# Mutating a nanobody against ribosomal protein uL30

The target was bacterial uL30, a protein of the large ribosomal subunit. The nanobody's modelled site lay mainly on its helices, extending onto neighbouring strands and loops.

Target sequence: MWYLTDKKAKAMGKIRITQIRSQINRPKNQKLTLEALGLKKNQQSVEHEETPQIKGMVNKVKHLVKVENV

Starting nanobody: EVQLVESGGGLVQPGGSLRLSCAASGFTFSKYDMSWVRQAPGKGLEWVATIFDRRNFIDYVDSVKGRFTISRDNAKKSLYLQMNSLRAEDTAVYYCAAQYFDDEARRYVHNYRGQGTLVTVSS

In silico complex, binder last:
């Protein structure tokens, strides 16, 4: 049997994701992932609810972004 | 009223296959990114795959690449996950999820998730 959704993770709410490294010379899927997050250039920030989808996308590009709790 | 109803879960032996379906209603299906997420016993929610309708892009968590195929049928408002070469670690409740990316706000603003369908992979 599995556990229900981790309510403590949901209590954090939103995260701010900032692109801190260039997309130049990165694999296509990393560029597409940044674009799907709403990031186009260095120093640009977006806010998202920390859903499993967003966490998975961030993990794919964790070396290119900074994540802060908001 | 938004509904996401998953089906197709069940008990299957290692190496087996299952196809999950998700019927969607209450929103403009073709404008949403669609995802599968799963929760294994004793663990948190894990993203499995997304099909990004707007960019015609598909991505998977590394552990399922080559084994799982996500697809959608916008006319039927349905999302699918074909799961092949199933392993014990794939045992989980699988949830259909929908997210809307707002171009002006440049973020996801709607996040819907179904009740889940149980997949058990066991000898």
């Amino acid at each position: 049997m599995w556990y229900l959704t981790d309510k403590k993770a949901k209590a954090m709410g939103k995260i701010r994701i900032t692109q801190i490294r260039s997309q130049i010379n990165r694999p296509k899927n990393q560029k597409l992932t940044l674009e799907a997050l709403g990031l186009k250039k260095n120093q640009q920030s977006v806010e998202h609810e920390e859903t499993p989808q967003i966490k998975g996308m961030v993990n794919k590009v964790k070396h290119l972004v900074k994540v802060e709790n908001v | 009223e938004v509904q996401l109803v998953e089906s197709g879960g069940g008990l299957v032996q290692p190496g087996g296959s299952l196809r999950l379906s998700c019927a969607a209603s209450g929103f403009t299906f073709s404008k949403y990114d669609m995802s599968w997420v799963r929760q294994a016993p004793g663990k948190g929610l894990e993203w499995v795959a997304t099909i990004f309708d707007r960019r015609n892009f598909i991505d998977y968590v590394d552990s399922v690449k080559g084994r799982f195929t996500i697809s959608r049928d916008n006319a039927k408002k349905s999302l699918y996950l074909q799961m092949n070469s199933l392993r014990a670690e794939d045992t989980a409740v699988y949830y259909c999820a929908a997210q809307y990316f707002d171009d002006e706000a440049r973020r996801y603003v709607h996040n819907y998730r179904g009740q889940g369908t149980l997949v058990t992979v066991s000898s």

All structures and outcomes here were predicted by computation, and none was checked by experiment. Residues are numbered sequentially along each chain, without an antibody numbering scheme. Each mutant was made from and compared with the template, meaning the best design up to that point.

## CDR2 and CDR3 against the target helices

The first mutant carried F57->N in CDR2, where the phenylalanine rested against target N29 and L32. Predicted affinity was lower. No reliable binding pose emerged, perhaps because a small polar amide could not cover the helix as the ring had.

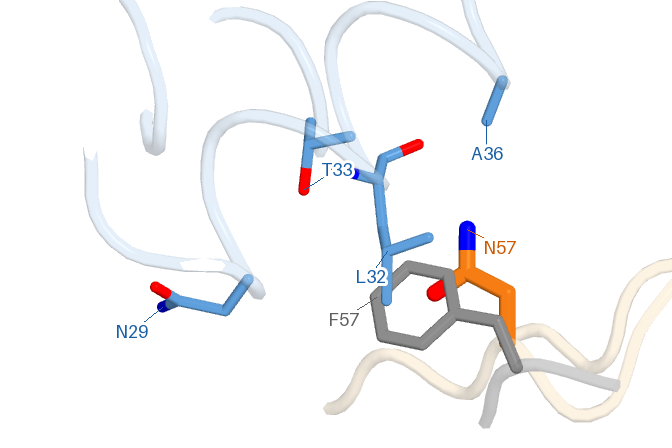
F57->N, with the old side chain gray, the new one orange, and target N29, L32, T33 and A36 blue. In every panel, a dashed line is a polar contact in that particular model; the discussion ignores those that don't recur across predictions.

In CDR3, Q99->M replaced a glutamine that lay against target Q53. The mutant ranked better and became the template. Methionine kept that contact, while binder F57 gained target T33 and binder Y108 stopped packing against target H48. A nonpolar chain of similar length may have been easier to bury than an amide.

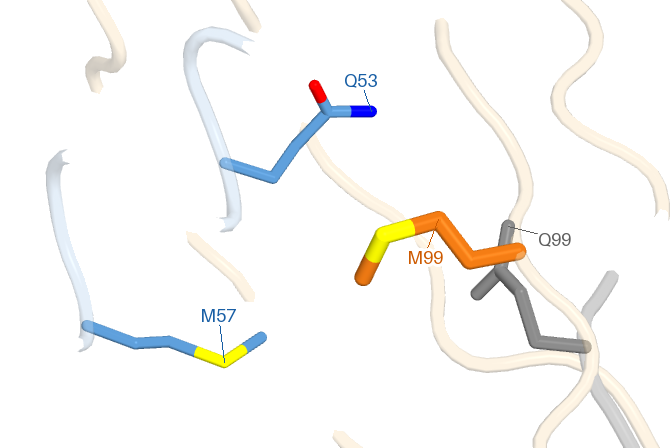
Q99->M beside target Q53 and M57.

The next mutant combined F57->H, Y108->M and Y112->M. F57 had touched target N29, L32 and T33; in CDR3, Y108 had touched target I54 and M57, while Y112 had no steady partner. The combination came out far behind in the prediction and could not be placed with confidence. Altering two contacting rings probably cost packing, though no single mutation could be blamed.

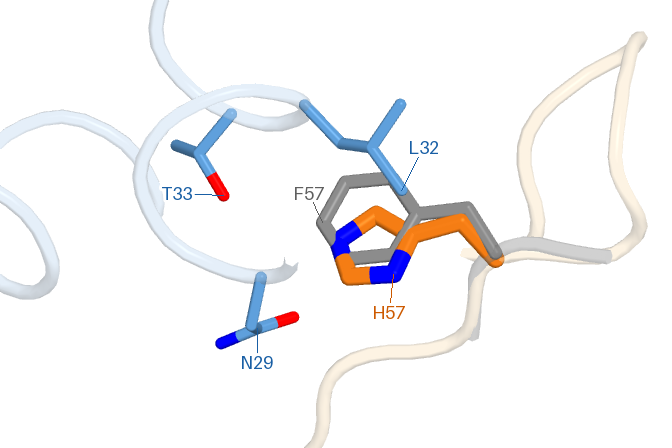
F57->H beside target N29, L32 and T33.

R54->K in CDR2 was then joined by M99->W and H110->A in CDR3. Of the old residues, only M99 had a persistent contact, with target Q53. Predicted affinity was much lower, and the pose was uncertain. Tryptophan may have crowded the site, but its effect was not isolated.

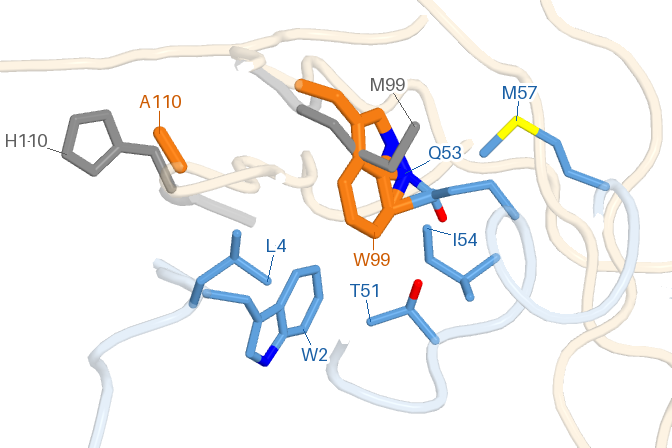
M99->W and H110->A among target W2, L4, T51, Q53, I54 and M57.

Another mutant brought together R54->K, M99->R and, also in CDR3, A105->K. Again only M99 had steadily touched the target, at Q53. This set ranked far worse, yielding no dependable complex. Burying a charge at position 99 could have been costly, although either lysine might also have contributed.

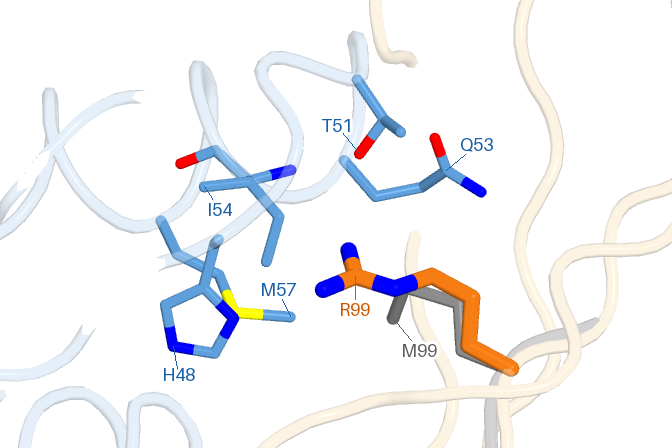
M99->R laid onto the earlier pose, with target H48, T51, Q53, I54 and M57.

On its own, Y108->V shortened the side chain that met target I54 and M57. The mutation was predicted to be deleterious. There was no trustworthy pose to inspect, but valine plausibly lacked the reach to cover this hydrophobic pair.

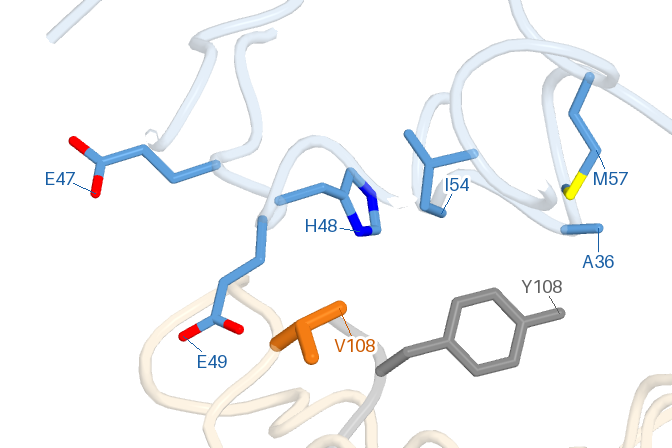
Y108->V near target A36, E47, H48, E49, I54 and M57.

## The CDR2 loop and the helix around target L32

R55->W in CDR2 was introduced with D103->E and A105->L in CDR3. None of the three old residues held a steady target contact in the template. The modelled interaction got stronger, and all three mutations were carried forward. W55 lay across target L32, E35 and A36, whereas E103 and L105 found no lasting partner, and binder F57 lost target T33. The broad indole ring seemed the likeliest contributor, though this mutant alone could not establish that.

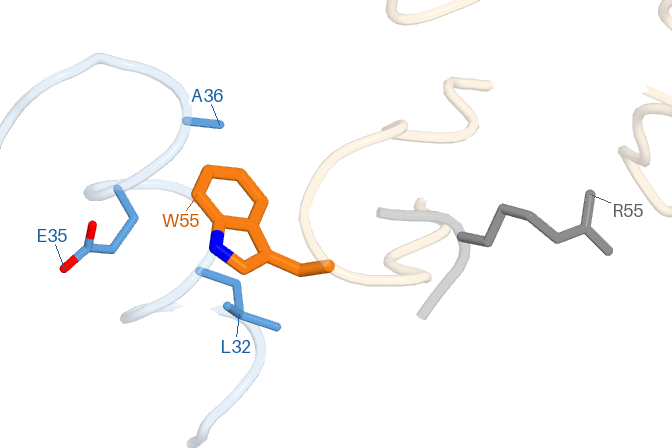
R55->W with target L32, E35 and A36, the old binder laid onto the new pose.

The reversion W55->R took that ring away from target L32, E35 and A36 while keeping E103 and L105. It ranked worse. Arginine made no stable contact, which supported a benefit from the tryptophan itself.

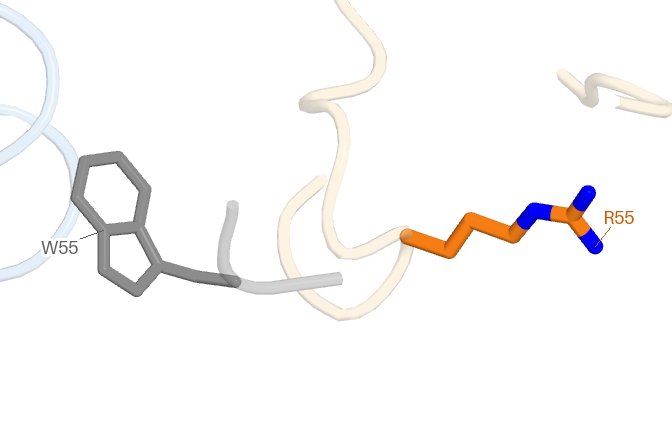
W55->R, the old binder laid onto the new pose, with no target residue close enough to draw.

W55->G removed the side chain covering those same three target residues altogether. Predicted affinity was far lower, with no convincing pose. Besides giving up packing, glycine may have made the loop too flexible.

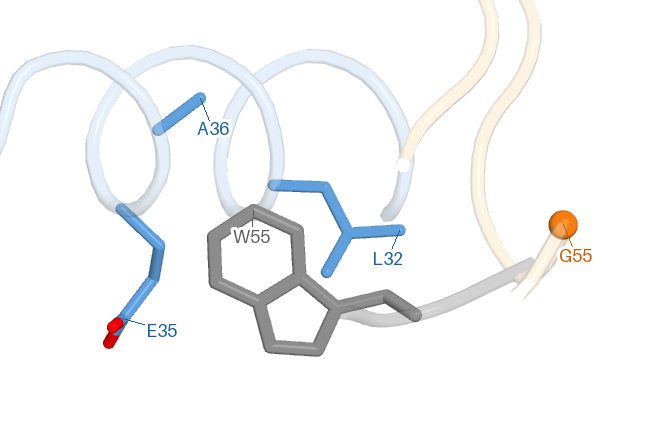
W55->G laid onto the earlier pose, beside target L32, E35 and A36.

Two positions along, F57->L exchanged the ring touching target N29 and L32 for a branched aliphatic group. The modelled interaction became much weaker. Leucine reached only L32, suggesting that this position needed the ring's shape as well as its hydrophobicity.

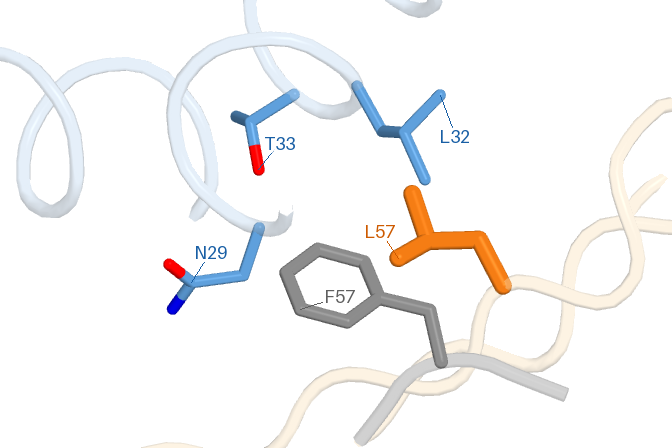
F57->L with target N29, L32 and T33.

## The hydrophobic patch and the interface edges

Y108->W enlarged a CDR3 residue that, in this template, contacted target H48, I54 and M57 and made a backbone hydrogen bond to H48. The mutant ranked far worse. Tryptophan retained I54 and M57, touched target A36 and bonded to its backbone, but lost H48; binder F101 also parted from target L37. The larger ring may have displaced the loop at a cost the new contacts did not repay.

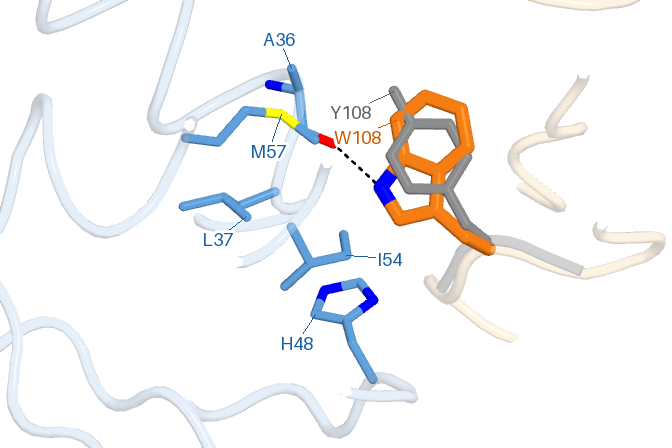
Y108->W among target A36, L37, H48, I54 and M57.

In CDR2, R54->D reversed the charge of a residue that only grazed target E35 and A36. It was predicted to be strongly deleterious, and the pose was unresolved. Repulsion between aspartate and target E35 was one possible cause.

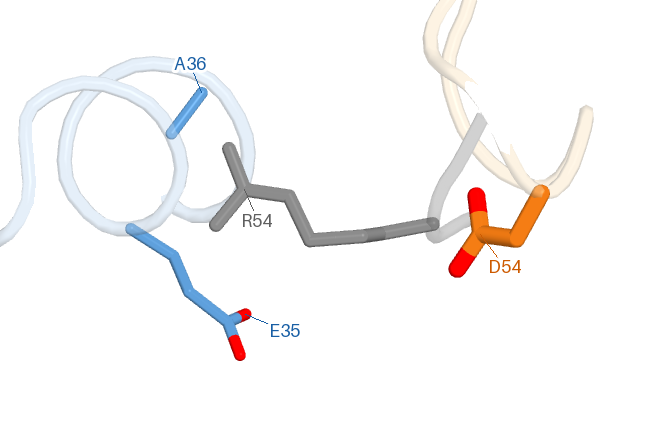
R54->D near target E35 and A36.

H110->I altered a CDR3 histidine in marginal contact with target D6. This mutant fell far behind in the prediction and had no reliable placement. So faint a contact did not explain so large a loss.

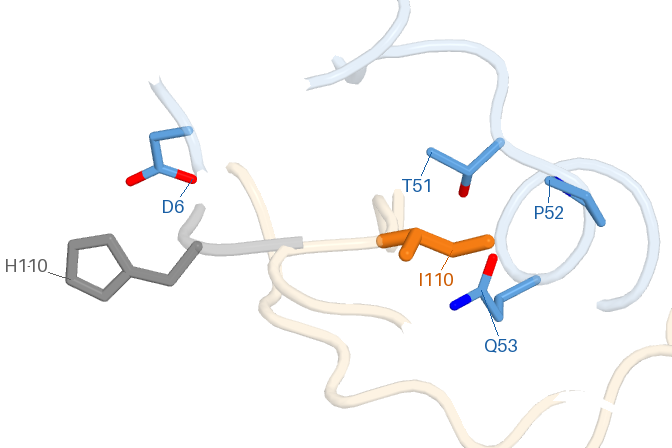
H110->I laid onto the earlier pose, with target D6, T51, P52 and Q53.

## CDR1 and the neighbouring loops

In CDR1, D33->S replaced an aspartate with no regular target partner. Predicted affinity was much higher, and the mutant became the template. Serine made no steady contact either, but other binder residues adjusted: W55 hydrogen-bonded to target E35, F57 regained target T33, and Y108 met target A36. Packing was lost between binder F101 and target L37, and between binder Y108 and target M57. The benefit was probably indirect, perhaps because removing a poorly accommodated charge let the adjacent loops settle.

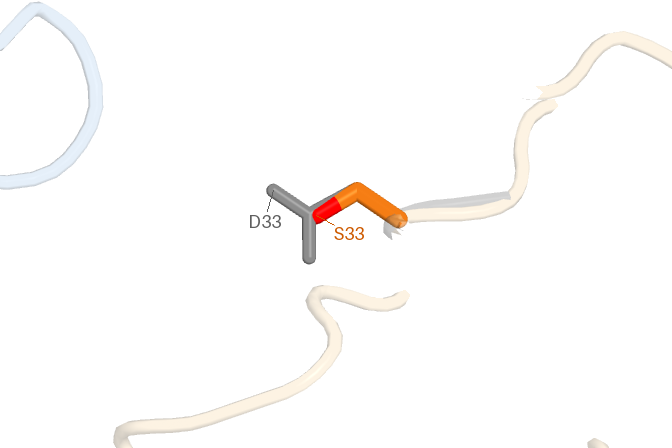
D33->S, with no target residue near enough to be shown.

D59->W changed a CDR2 aspartate that lay against target K60 and formed a salt bridge with it. The modelled interaction got far weaker. Tryptophan touched target N29, T33 and K60 and hydrogen-bonded to T33, yet this wider coverage apparently could not replace the charge pair.

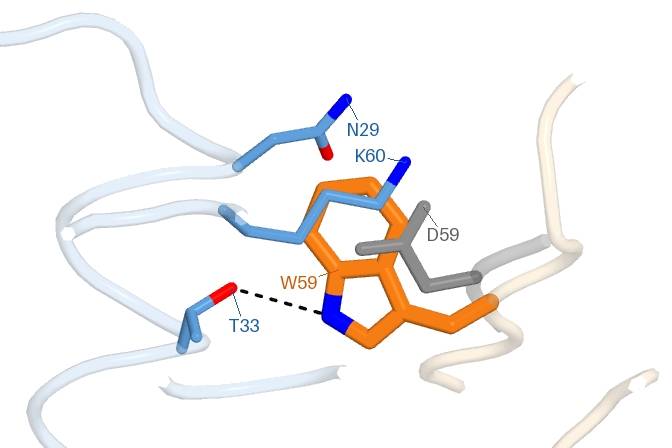
D59->W beside target N29, T33 and K60.

F57->M put a flexible chain where the ring met target N29, L32 and T33. It ranked much worse. Like leucine, methionine held only L32, again pointing to a need for a flat aromatic face.

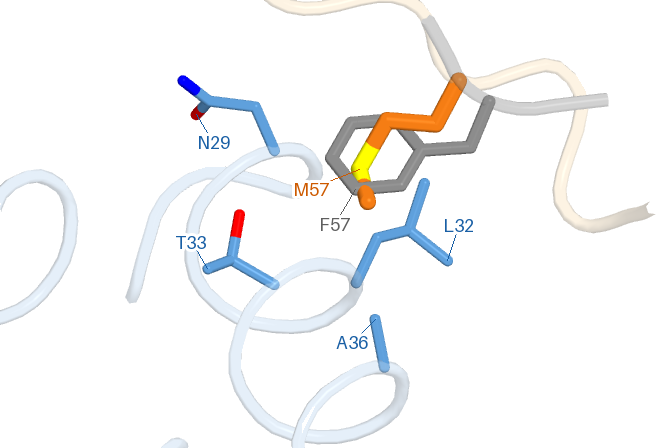
F57->M near target N29, L32, T33 and A36.

At the base of CDR3, A97->G trimmed an alanine that just brushed target Q53. The mutation was predicted to be about neutral and was not kept. Glycine lightly touched target W2 and Q53, so the methyl group seemed to matter little.

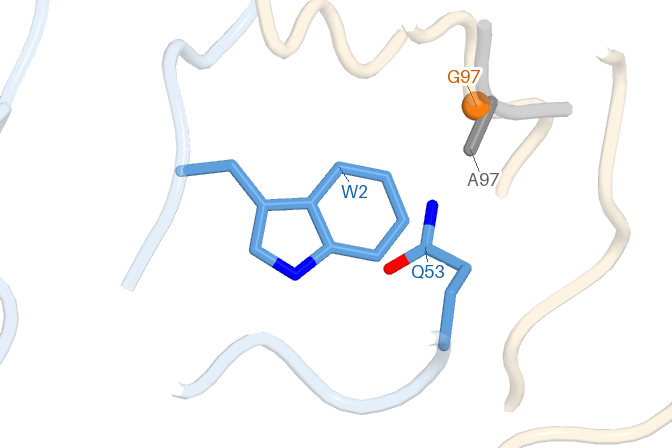
A97->G with target W2 and Q53.

W55->G was then made in the template containing S33, where the tryptophan covered target L32, E35 and A36 and hydrogen-bonded to E35. Predicted affinity was again far lower. Glycine held no steady contact, suggesting that the CDR1 change had not made the ring dispensable.

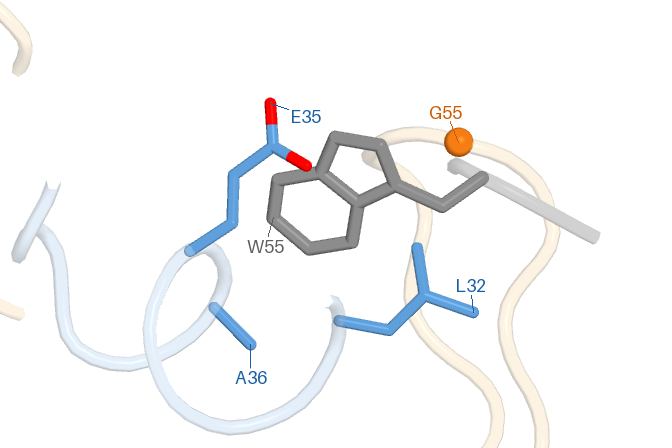
W55->G beside target L32, E35 and A36.

## The interface as a whole

The best design carried D33->S, R55->W, Q99->M, D103->E and A105->L. It ranked far better than the starting nanobody, and its interface was predicted with confidence.

Final nanobody: EVQLVESGGGLVQPGGSLRLSCAASGFTFSKYSMSWVRQAPGKGLEWVATIFDRWNFIDYVDSVKGRFTISRDNAKKSLYLQMNSLRAEDTAVYYCAAMYFDEELRRYVHNYRGQGTLVTVSS

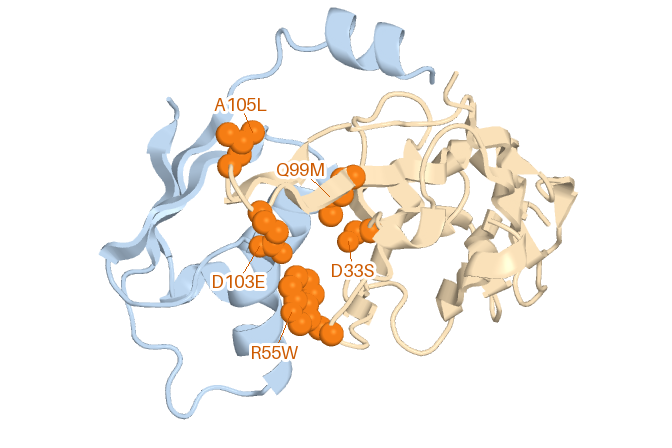
The final complex, with the target pale blue, the binder pale orange and the side chains that differ from the start as orange spheres.

Against this target, the predictions favored aromatic side chains on the helix spanning target N29 to A36: tryptophan at binder position 55 and phenylalanine at 57. They preferred tyrosine at 108, beside target A36, H48 and I54, to both valine and tryptophan. They also favored methionine at 99 against target Q53, aspartate at 59 opposite target K60, and a small neutral serine at 33, despite its lack of steady contact. Binder framework residues V37, L45 and W47 gathered around target P52, and binder D62 also paired with target K60, but these were never varied. E103 and L105 had no separately demonstrated benefit.

The predictions argued against shrinking W55, replacing F57 with a nonaromatic residue, or trading the D59 salt bridge for bulk. They also disfavored aspartate at 54 and isoleucine at 110, positions that had seemed only lightly engaged with the target.